Biochemist: The target is a lipocalin-like domain-containing protein from Alistipes: MRKFCFAAFAAVLIGTTACTPKAPEQFTGKIVDGTMNTVTVESPADGRRVTFTTEDADMQEAYGLLLGNTATVTYRGKLGETTPALKVVTDPAYVTAIGRWVEPNPIDPEQEQGIEIRVNGVAASINMLTLRYEAWELAPEGDRIILSGVSEGSGGPYPFEQTAEIIEMDGKPALKIDAVVLTKKDLI

The starting minibinder is: MKKKVTIEATFYKEDLENGILTIEKDGHKVEFKVKNGWLYVKVDDEFVAIFKVKDKKISIYLSVE

Predicted structure:
Amino acid sequence: MRKFCFAAFAAVLIGTTACTPKAPEQFTGKIVDGTMNTVTVESPADGRRVTFTTEDADMQEAYGLLLGNTATVTYRGKLGETTPALKVVTDPAYVTAIGRWVEPNPIDPEQEQGIEIRVNGVAASINMLTLRYEAWELAPEGDRIILSGVSEGSGGPYPFEQTAEIIEMDGKPALKIDAVVLTKKDLI
Amino acid sequence: MKKKVTIEATFYKEDLENGILTIEKDGHKVEFKVKNGWLYVKVDDEFVAIFKVKDKKISIYLSVE
Repeated sequence: MRKFCFAAFAAVLIGTTACTPKAPEQFTGKIVDGTMNTVTVESPADGRRVTFTTEDADMQEAYGLLLGNTATVTYRGKLGETTPALKVVTDPAYVTAIGRWVEPNPIDPEQEQGIEIRVNGVAASINMLTLRYEAWELAPEGDRIILSGVSEGSGGPYPFEQTAEIIEMDGKPALKIDAVVLTKKDLI
Repeated sequence: MKKKVTIEATFYKEDLENGILTIEKDGHKVEFKVKNGWLYVKVDDEFVAIFKVKDKKISIYLSVE
């Protein structure tokens, strides 16, 4: 018994070129501007600024779009004057870091001393005699920040740099610098 | 000389739906705008921050030079 062979499958067997979307690209830099539906990111490599539209972006991991925060933006295709974002990611540690981090003054415990962390990489001292904080940035990984400034100590001034760790103590954020632990001052 | 402005505020989500608030503080114009669960902050017509308002309220602290 011979089997029949139908050659009428031309429409089914026509090879189709699969339309594959371009692979997503990423752009990483500091946030320098924003609107209700855009974010502008500046590359540290060449200073290029790219404006992304966020209307259709996955924003679930965009934990605040603050001036000076690092954002990683996923997109497809070429960067234009404006480019639709697929996803925007920021580190929530930047938002957590913004604020006043204090401890009782060792000489006068009724007074507070510490560090104010401001937007755009600015830091300042709170009632500190020797350390004048000037700048901060998130470390590349996780819950660490890099603080810098000038020590006004004997024989100074001397530049200094410290690594601090954002930790949790009693359900609240704290900033650990070596053996010193600062607590975040409550909002009014 | 740079001047600092400190913004310490609490916003309730139901009070800011599609709203705009402009105030003067320490000689600076501060604008707050809420849309689609986002809080937008400007100081002297310059961008400072956009926050996601996830809960009933958001409390913010910002210090800008």

Structural biologist: All structures and effects on binding here are computed predictions, not measurements.

Biochemist: Is the binder mutant Y61A predicted to bind better than the starting design, worse, or the same?

Structural biologist: Far worse. The binder's Y61, on strand 6, lies against target G99, R100 and L187 and hydrogen-bonds to E116. Alanine has neither the ring nor the hydroxyl, which probably explains why the mutant cannot be placed reliably. The starting sequence remains the working design.

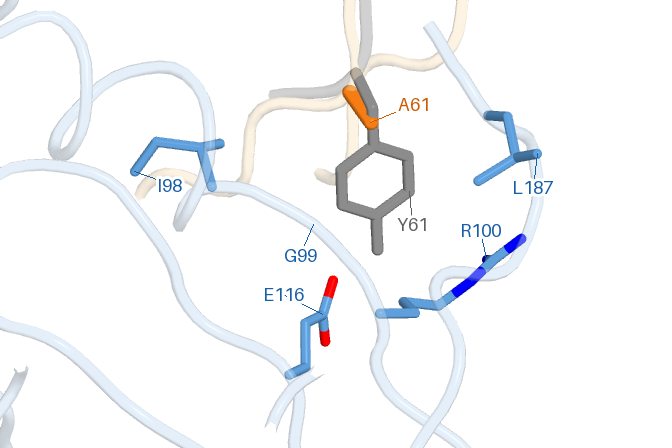
Y61A beside target I98, G99, R100, E116 and L187, with the old side chain gray, the new one orange and target residues blue. Throughout, dashed lines are the polar contacts of just the one model drawn; only those that persist from model to model count as bonds in the text.

Biochemist: How does predicted affinity change with E8D and E65K together?

Structural biologist: It falls steeply, leaving no dependable binding arrangement. Binder E8 and E65 form salt bridges with target R100 and R118, respectively. Aspartate may be too short for the first, and lysine may repel the second arginine, but either replacement could be responsible.

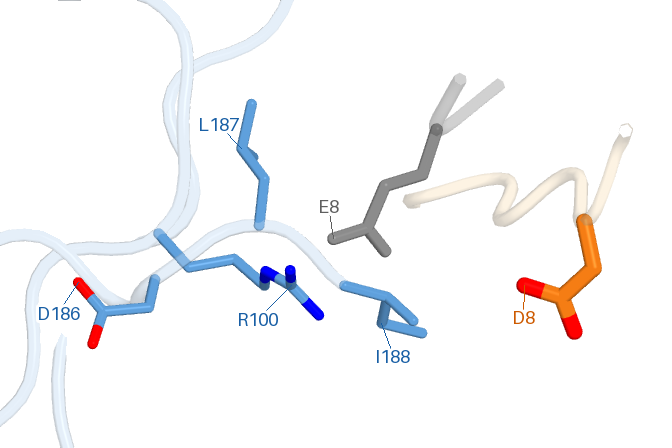
E8D laid onto the earlier design's pose, near target R100, D186, L187 and I188.

Biochemist: Is the binder improved by S59K with Y61I?

Structural biologist: It appears not; predicted binding worsens greatly, and the docking is uncertain. Binder S59 only grazes target L187, whereas Y61 supplies ring packing and a hydrogen bond. Given Y61A, I suspect the lost tyrosine, though this pair cannot establish that.

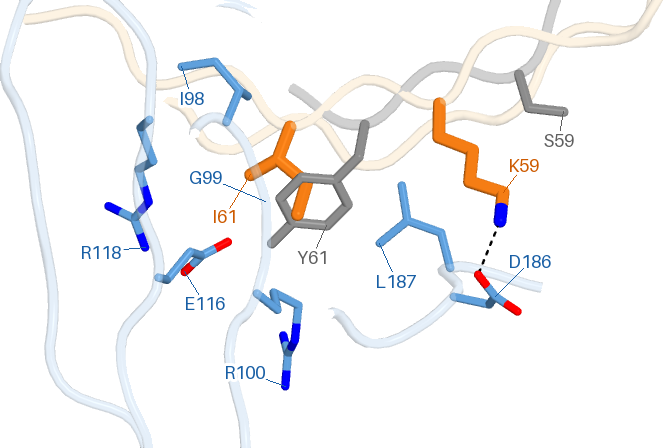
S59K and Y61I near target G99, R100, E116 and L187.

Biochemist: Do A49G and I50V leave affinity intact?

Structural biologist: No, predicted affinity drops. On binder strand 5, A49 rests against target L66, which glycine merely brushes. V50 keeps the backbone hydrogen bond to target L65 but loses isoleucine's contact with G34 and T35. Binder F47 also loses target L66, and binder E8 its hydrogen bond to target I188. Glycine may loosen the strand, although its effect isn't isolated.

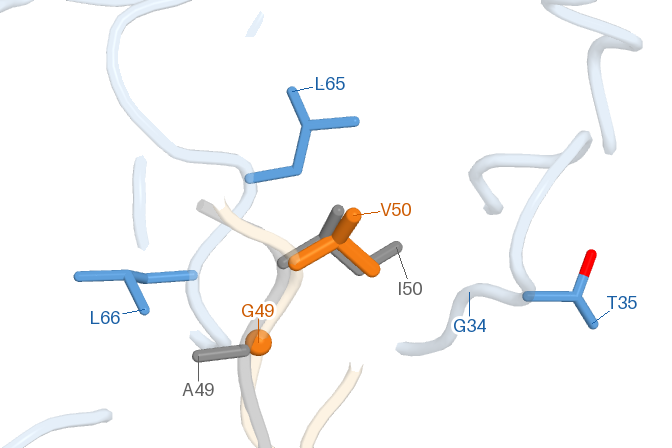
A49G and I50V beside target G34, T35, L65 and L66.

Biochemist: If the binder carried K13V, would binding get stronger?

Structural biologist: No, it is predicted to weaken instead. Neither residue at this helix 1 position touches the target consistently, so local contacts don't explain it. The effect may be indirect: among other shifts, binder E8 loses target L187 and I188 and approaches the similarly charged D186.

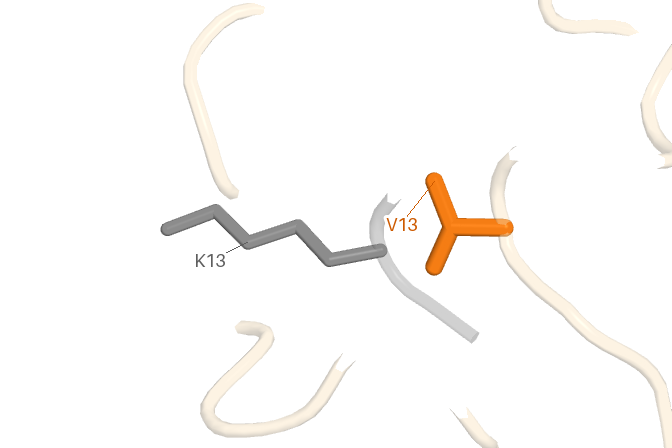
K13V, with no target residue close enough to be drawn.

Biochemist: Is S63Q better, worse, or the same as the working design?

Structural biologist: Far worse in the prediction, with no trustworthy complex. Binder S63, on strand 6, hydrogen-bonds to target E116 and R118. Glutamine can form such bonds too, but is probably too long for this spot.

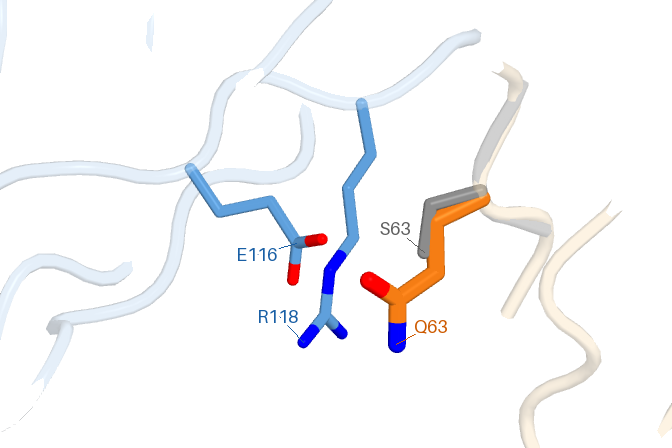
S63Q beside target E116 and R118.

Biochemist: Describe the change in predicted affinity from W38D with I60P.

Structural biologist: It falls sharply, and no clear binding mode emerges. Binder W38, on strand 4, leans on target M59, a nonpolar contact poorly suited to aspartate. Binder I60 hardly reaches target L187, but proline could distort strand 6. Either change might be enough.

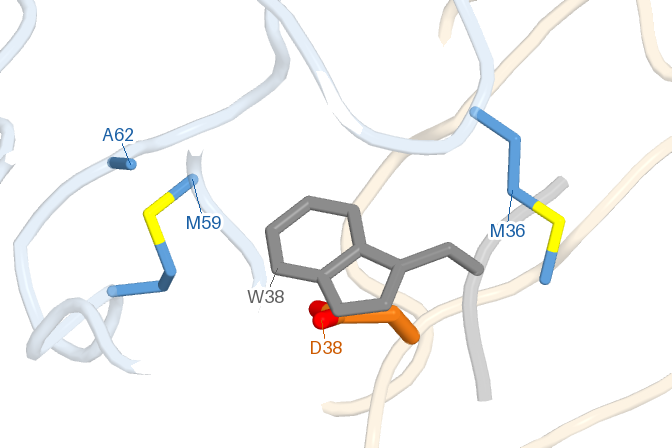
W38D near target M36, M59 and A62.

Biochemist: Does Y61F with E65H improve the binder?

Structural biologist: It appears not; modelled binding is much worse and the placement unreliable. Phenylalanine keeps the ring but lacks the hydroxyl that bonds to target E116. Histidine, mostly neutral, is a poor substitute in the salt bridge to target R118. These possible losses can't be separated here.

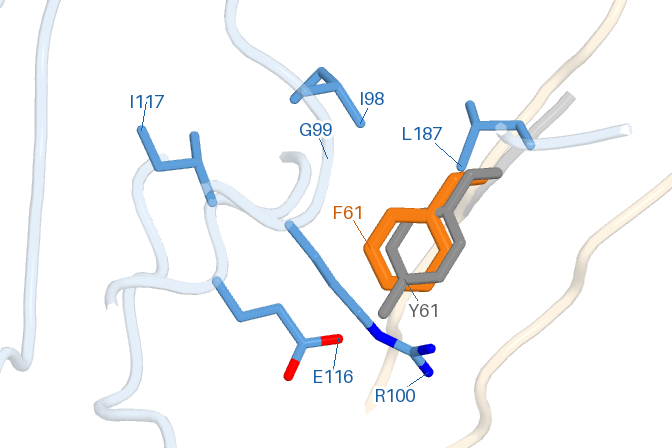
Y61F near target G99, R100, E116 and L187.

Biochemist: Does affinity survive F47N with S59E?

Structural biologist: No, predicted affinity plunges, with no convincing fit. Binder F47, on strand 5, nestles among target I31, D33, G34, L66 and L67, a largely nonpolar patch that small, polar asparagine would probably cover poorly. Glutamate at the binder's peripheral position 59 may also contribute.

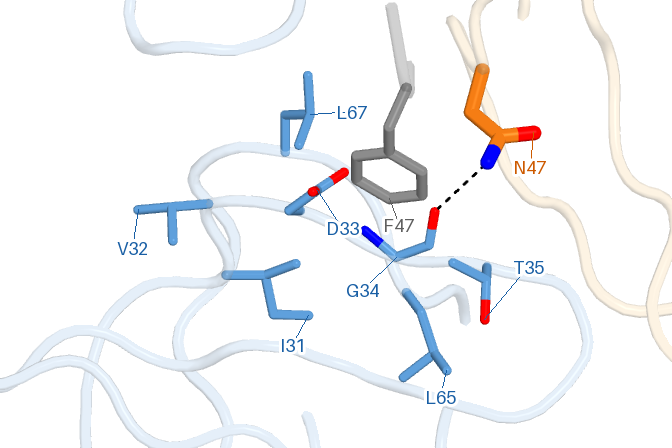
F47N near target I31, D33, G34, L65 and L67.

Biochemist: Would Y61I alone strengthen binding?

Structural biologist: No, it is expected to weaken it greatly, again leaving the docking unresolved. So this replacement is damaging without S59K. Hydrophobic bulk seems no substitute for tyrosine's flat ring against target G99 and R100 and its hydrogen bond to E116.

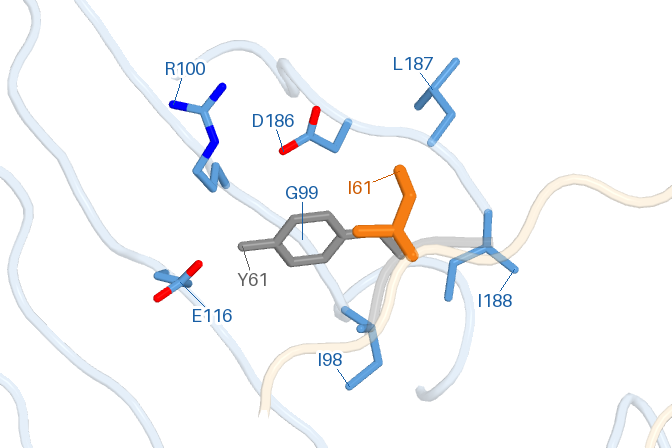
Y61I near target G99, R100, E116 and L187.

Biochemist: Is A9E with K52P better, worse, or the same?

Structural biologist: Better, by prediction, and this mutant becomes the working design. Binder K52, on strand 5, has no lasting target contact, whereas proline settles against target Y63. Binder position 9 has no regular partner before or after. Binder Y40 also switches its hydrogen bond from the backbone of target G34 to that of M36. Proline's ring suits aromatic neighbors, a plausible source of the gain.

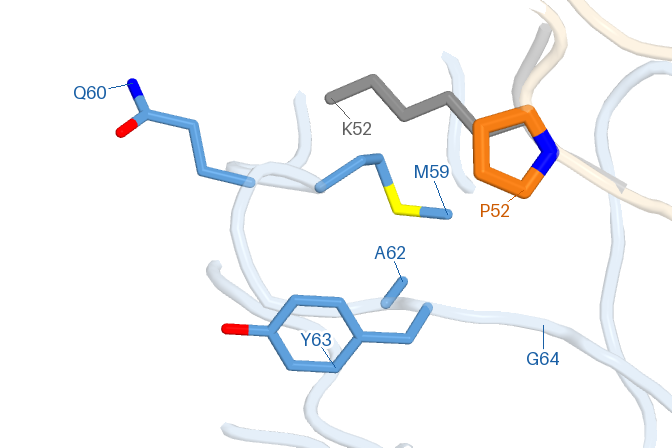
K52P near target M59, A62, Y63 and G64.

Biochemist: What happens to predicted affinity with P52K, keeping E9?

Structural biologist: It falls. Restoring lysine removes the contact with target Y63. This isolates binder position 52 and supports a contribution from the proline itself, so the working design keeps it.

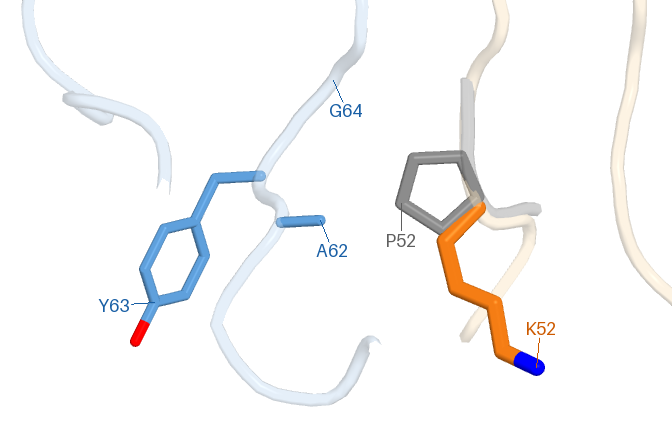
P52K beside target A62, Y63 and G64.

Biochemist: Is the binder improved by K4H with E65D?

Structural biologist: It appears so; predicted binding strengthens, and both loop replacements are kept. Binder K4 puts a positive charge near target R118, whereas histidine lies against that arginine and hydrogen-bonds to it. Binder D65 preserves the salt bridge to target R118 and the contact with V122. Relief of repulsion is a reasonable explanation, though neither replacement is tested alone.

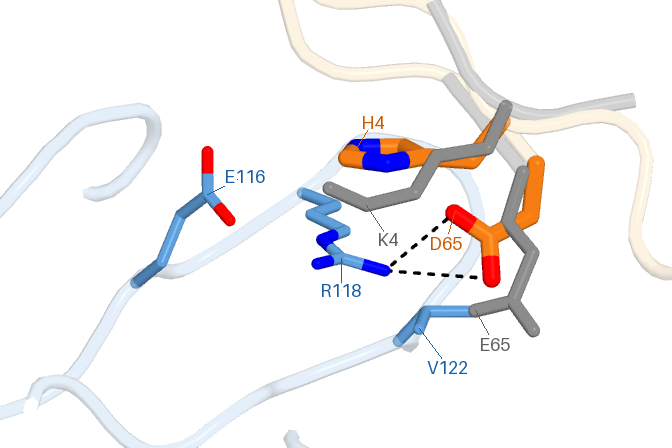
K4H and E65D near target E116, R118 and V122.

Biochemist: Do K33Y and F47Y leave affinity intact?

Structural biologist: No, computed affinity drops heavily, and the binder's position becomes uncertain. Binder K33, on strand 3, touches target M36, while binder F47 covers target I31 through G34, L66 and L67. An added hydroxyl may be hard to bury there, or a ring may crowd target M36.

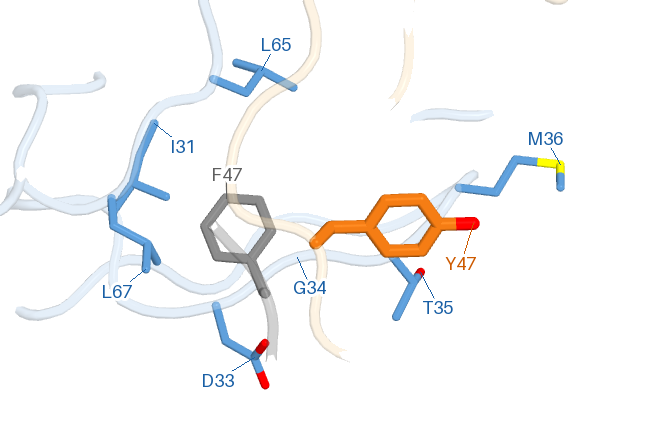
F47Y near target I31, D33, G34, L65 and L67.

Biochemist: With Y40Q and F47R, would binding get stronger?

Structural biologist: No, it is predicted to be far weaker, with no credible bound arrangement. Binder Y40, on strand 4, lies over target T35 and M36 and bonds to the latter's backbone. Glutamine removes that ring, while arginine brings charge to the phenylalanine's largely nonpolar site. Both could be costly.

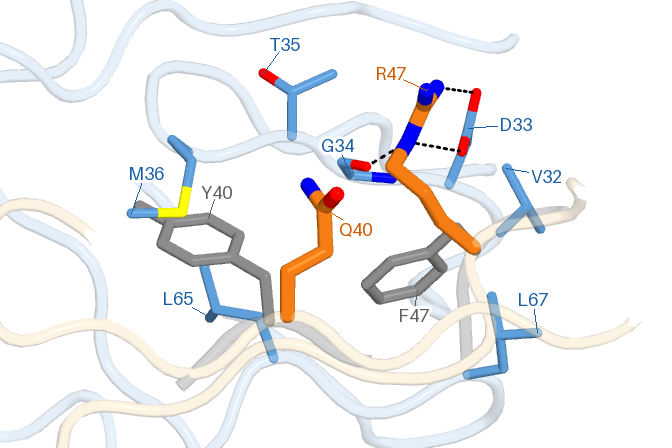
Y40Q and F47R near target D33, G34, T35, M36 and L67.

Biochemist: Is I50A better, worse, or the same as the working design?

Structural biologist: Better in predicted binding, so it is kept. Alanine gives up contact with target G34 and T35 but retains the backbone hydrogen bond to L65. Binder W38 and F47 now reach target L65, although F47 loses target I31 and L66. A smaller side chain may let those rings settle differently. That casts suspicion on glycine in the A49G and I50V mutant, though valine and the different background could matter.

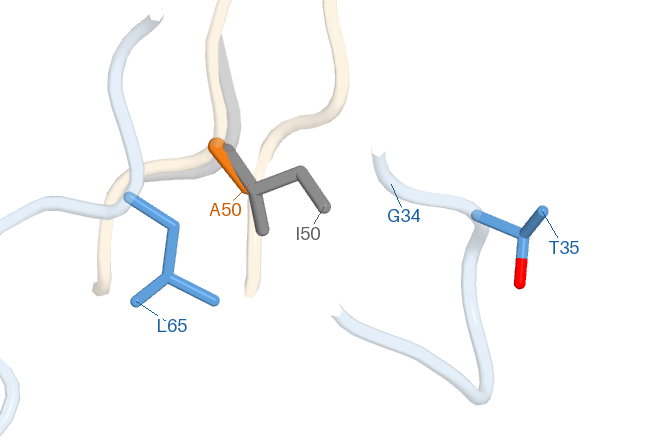
I50A beside target G34, T35 and L65.

Biochemist: Which design comes out best overall?

Structural biologist: The one carrying K4H, A9E, I50A, K52P and E65D. It is predicted to bind far better than the start, with a confidently modelled interface: MKKHVTIEETFYKEDLENGILTIEKDGHKVEFKVKNGWLYVKVDDEFVAAFPVKDKKISIYLSVD

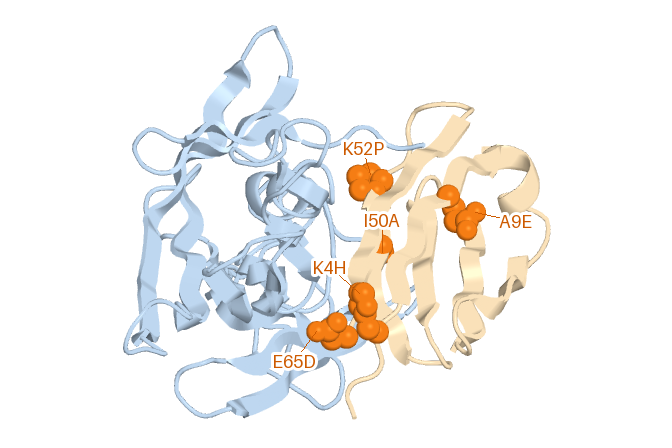
The final complex, with the target pale blue, the binder pale orange and side chains that differ from the start as orange spheres.

Biochemist: What does this target want from a binder?

Structural biologist: The predictions favor a strand whose backbone, at binder positions 48 and 50, pairs with target L67 and L65. Around it they favor a small alanine at 50, proline at 52 against target Y63, and probably the binder's aromatic W38, Y40 and F47, although those are only changed alongside other residues.

Along target R100, E116 and R118, they favor binder tyrosine at 61 and a small hydrogen-bonding serine at 63, both supported by single replacements. Paired replacements suggest glutamate at 8, an acid at 65 and histidine rather than lysine at 4.

They argue against aliphatic substitutes for binder Y61, glutamine at 63 and valine at 13, despite its lack of contacts. More tentatively, they disfavor positive charge near target R118, polar groups at binder position 47, glycine at 49 and proline at 60.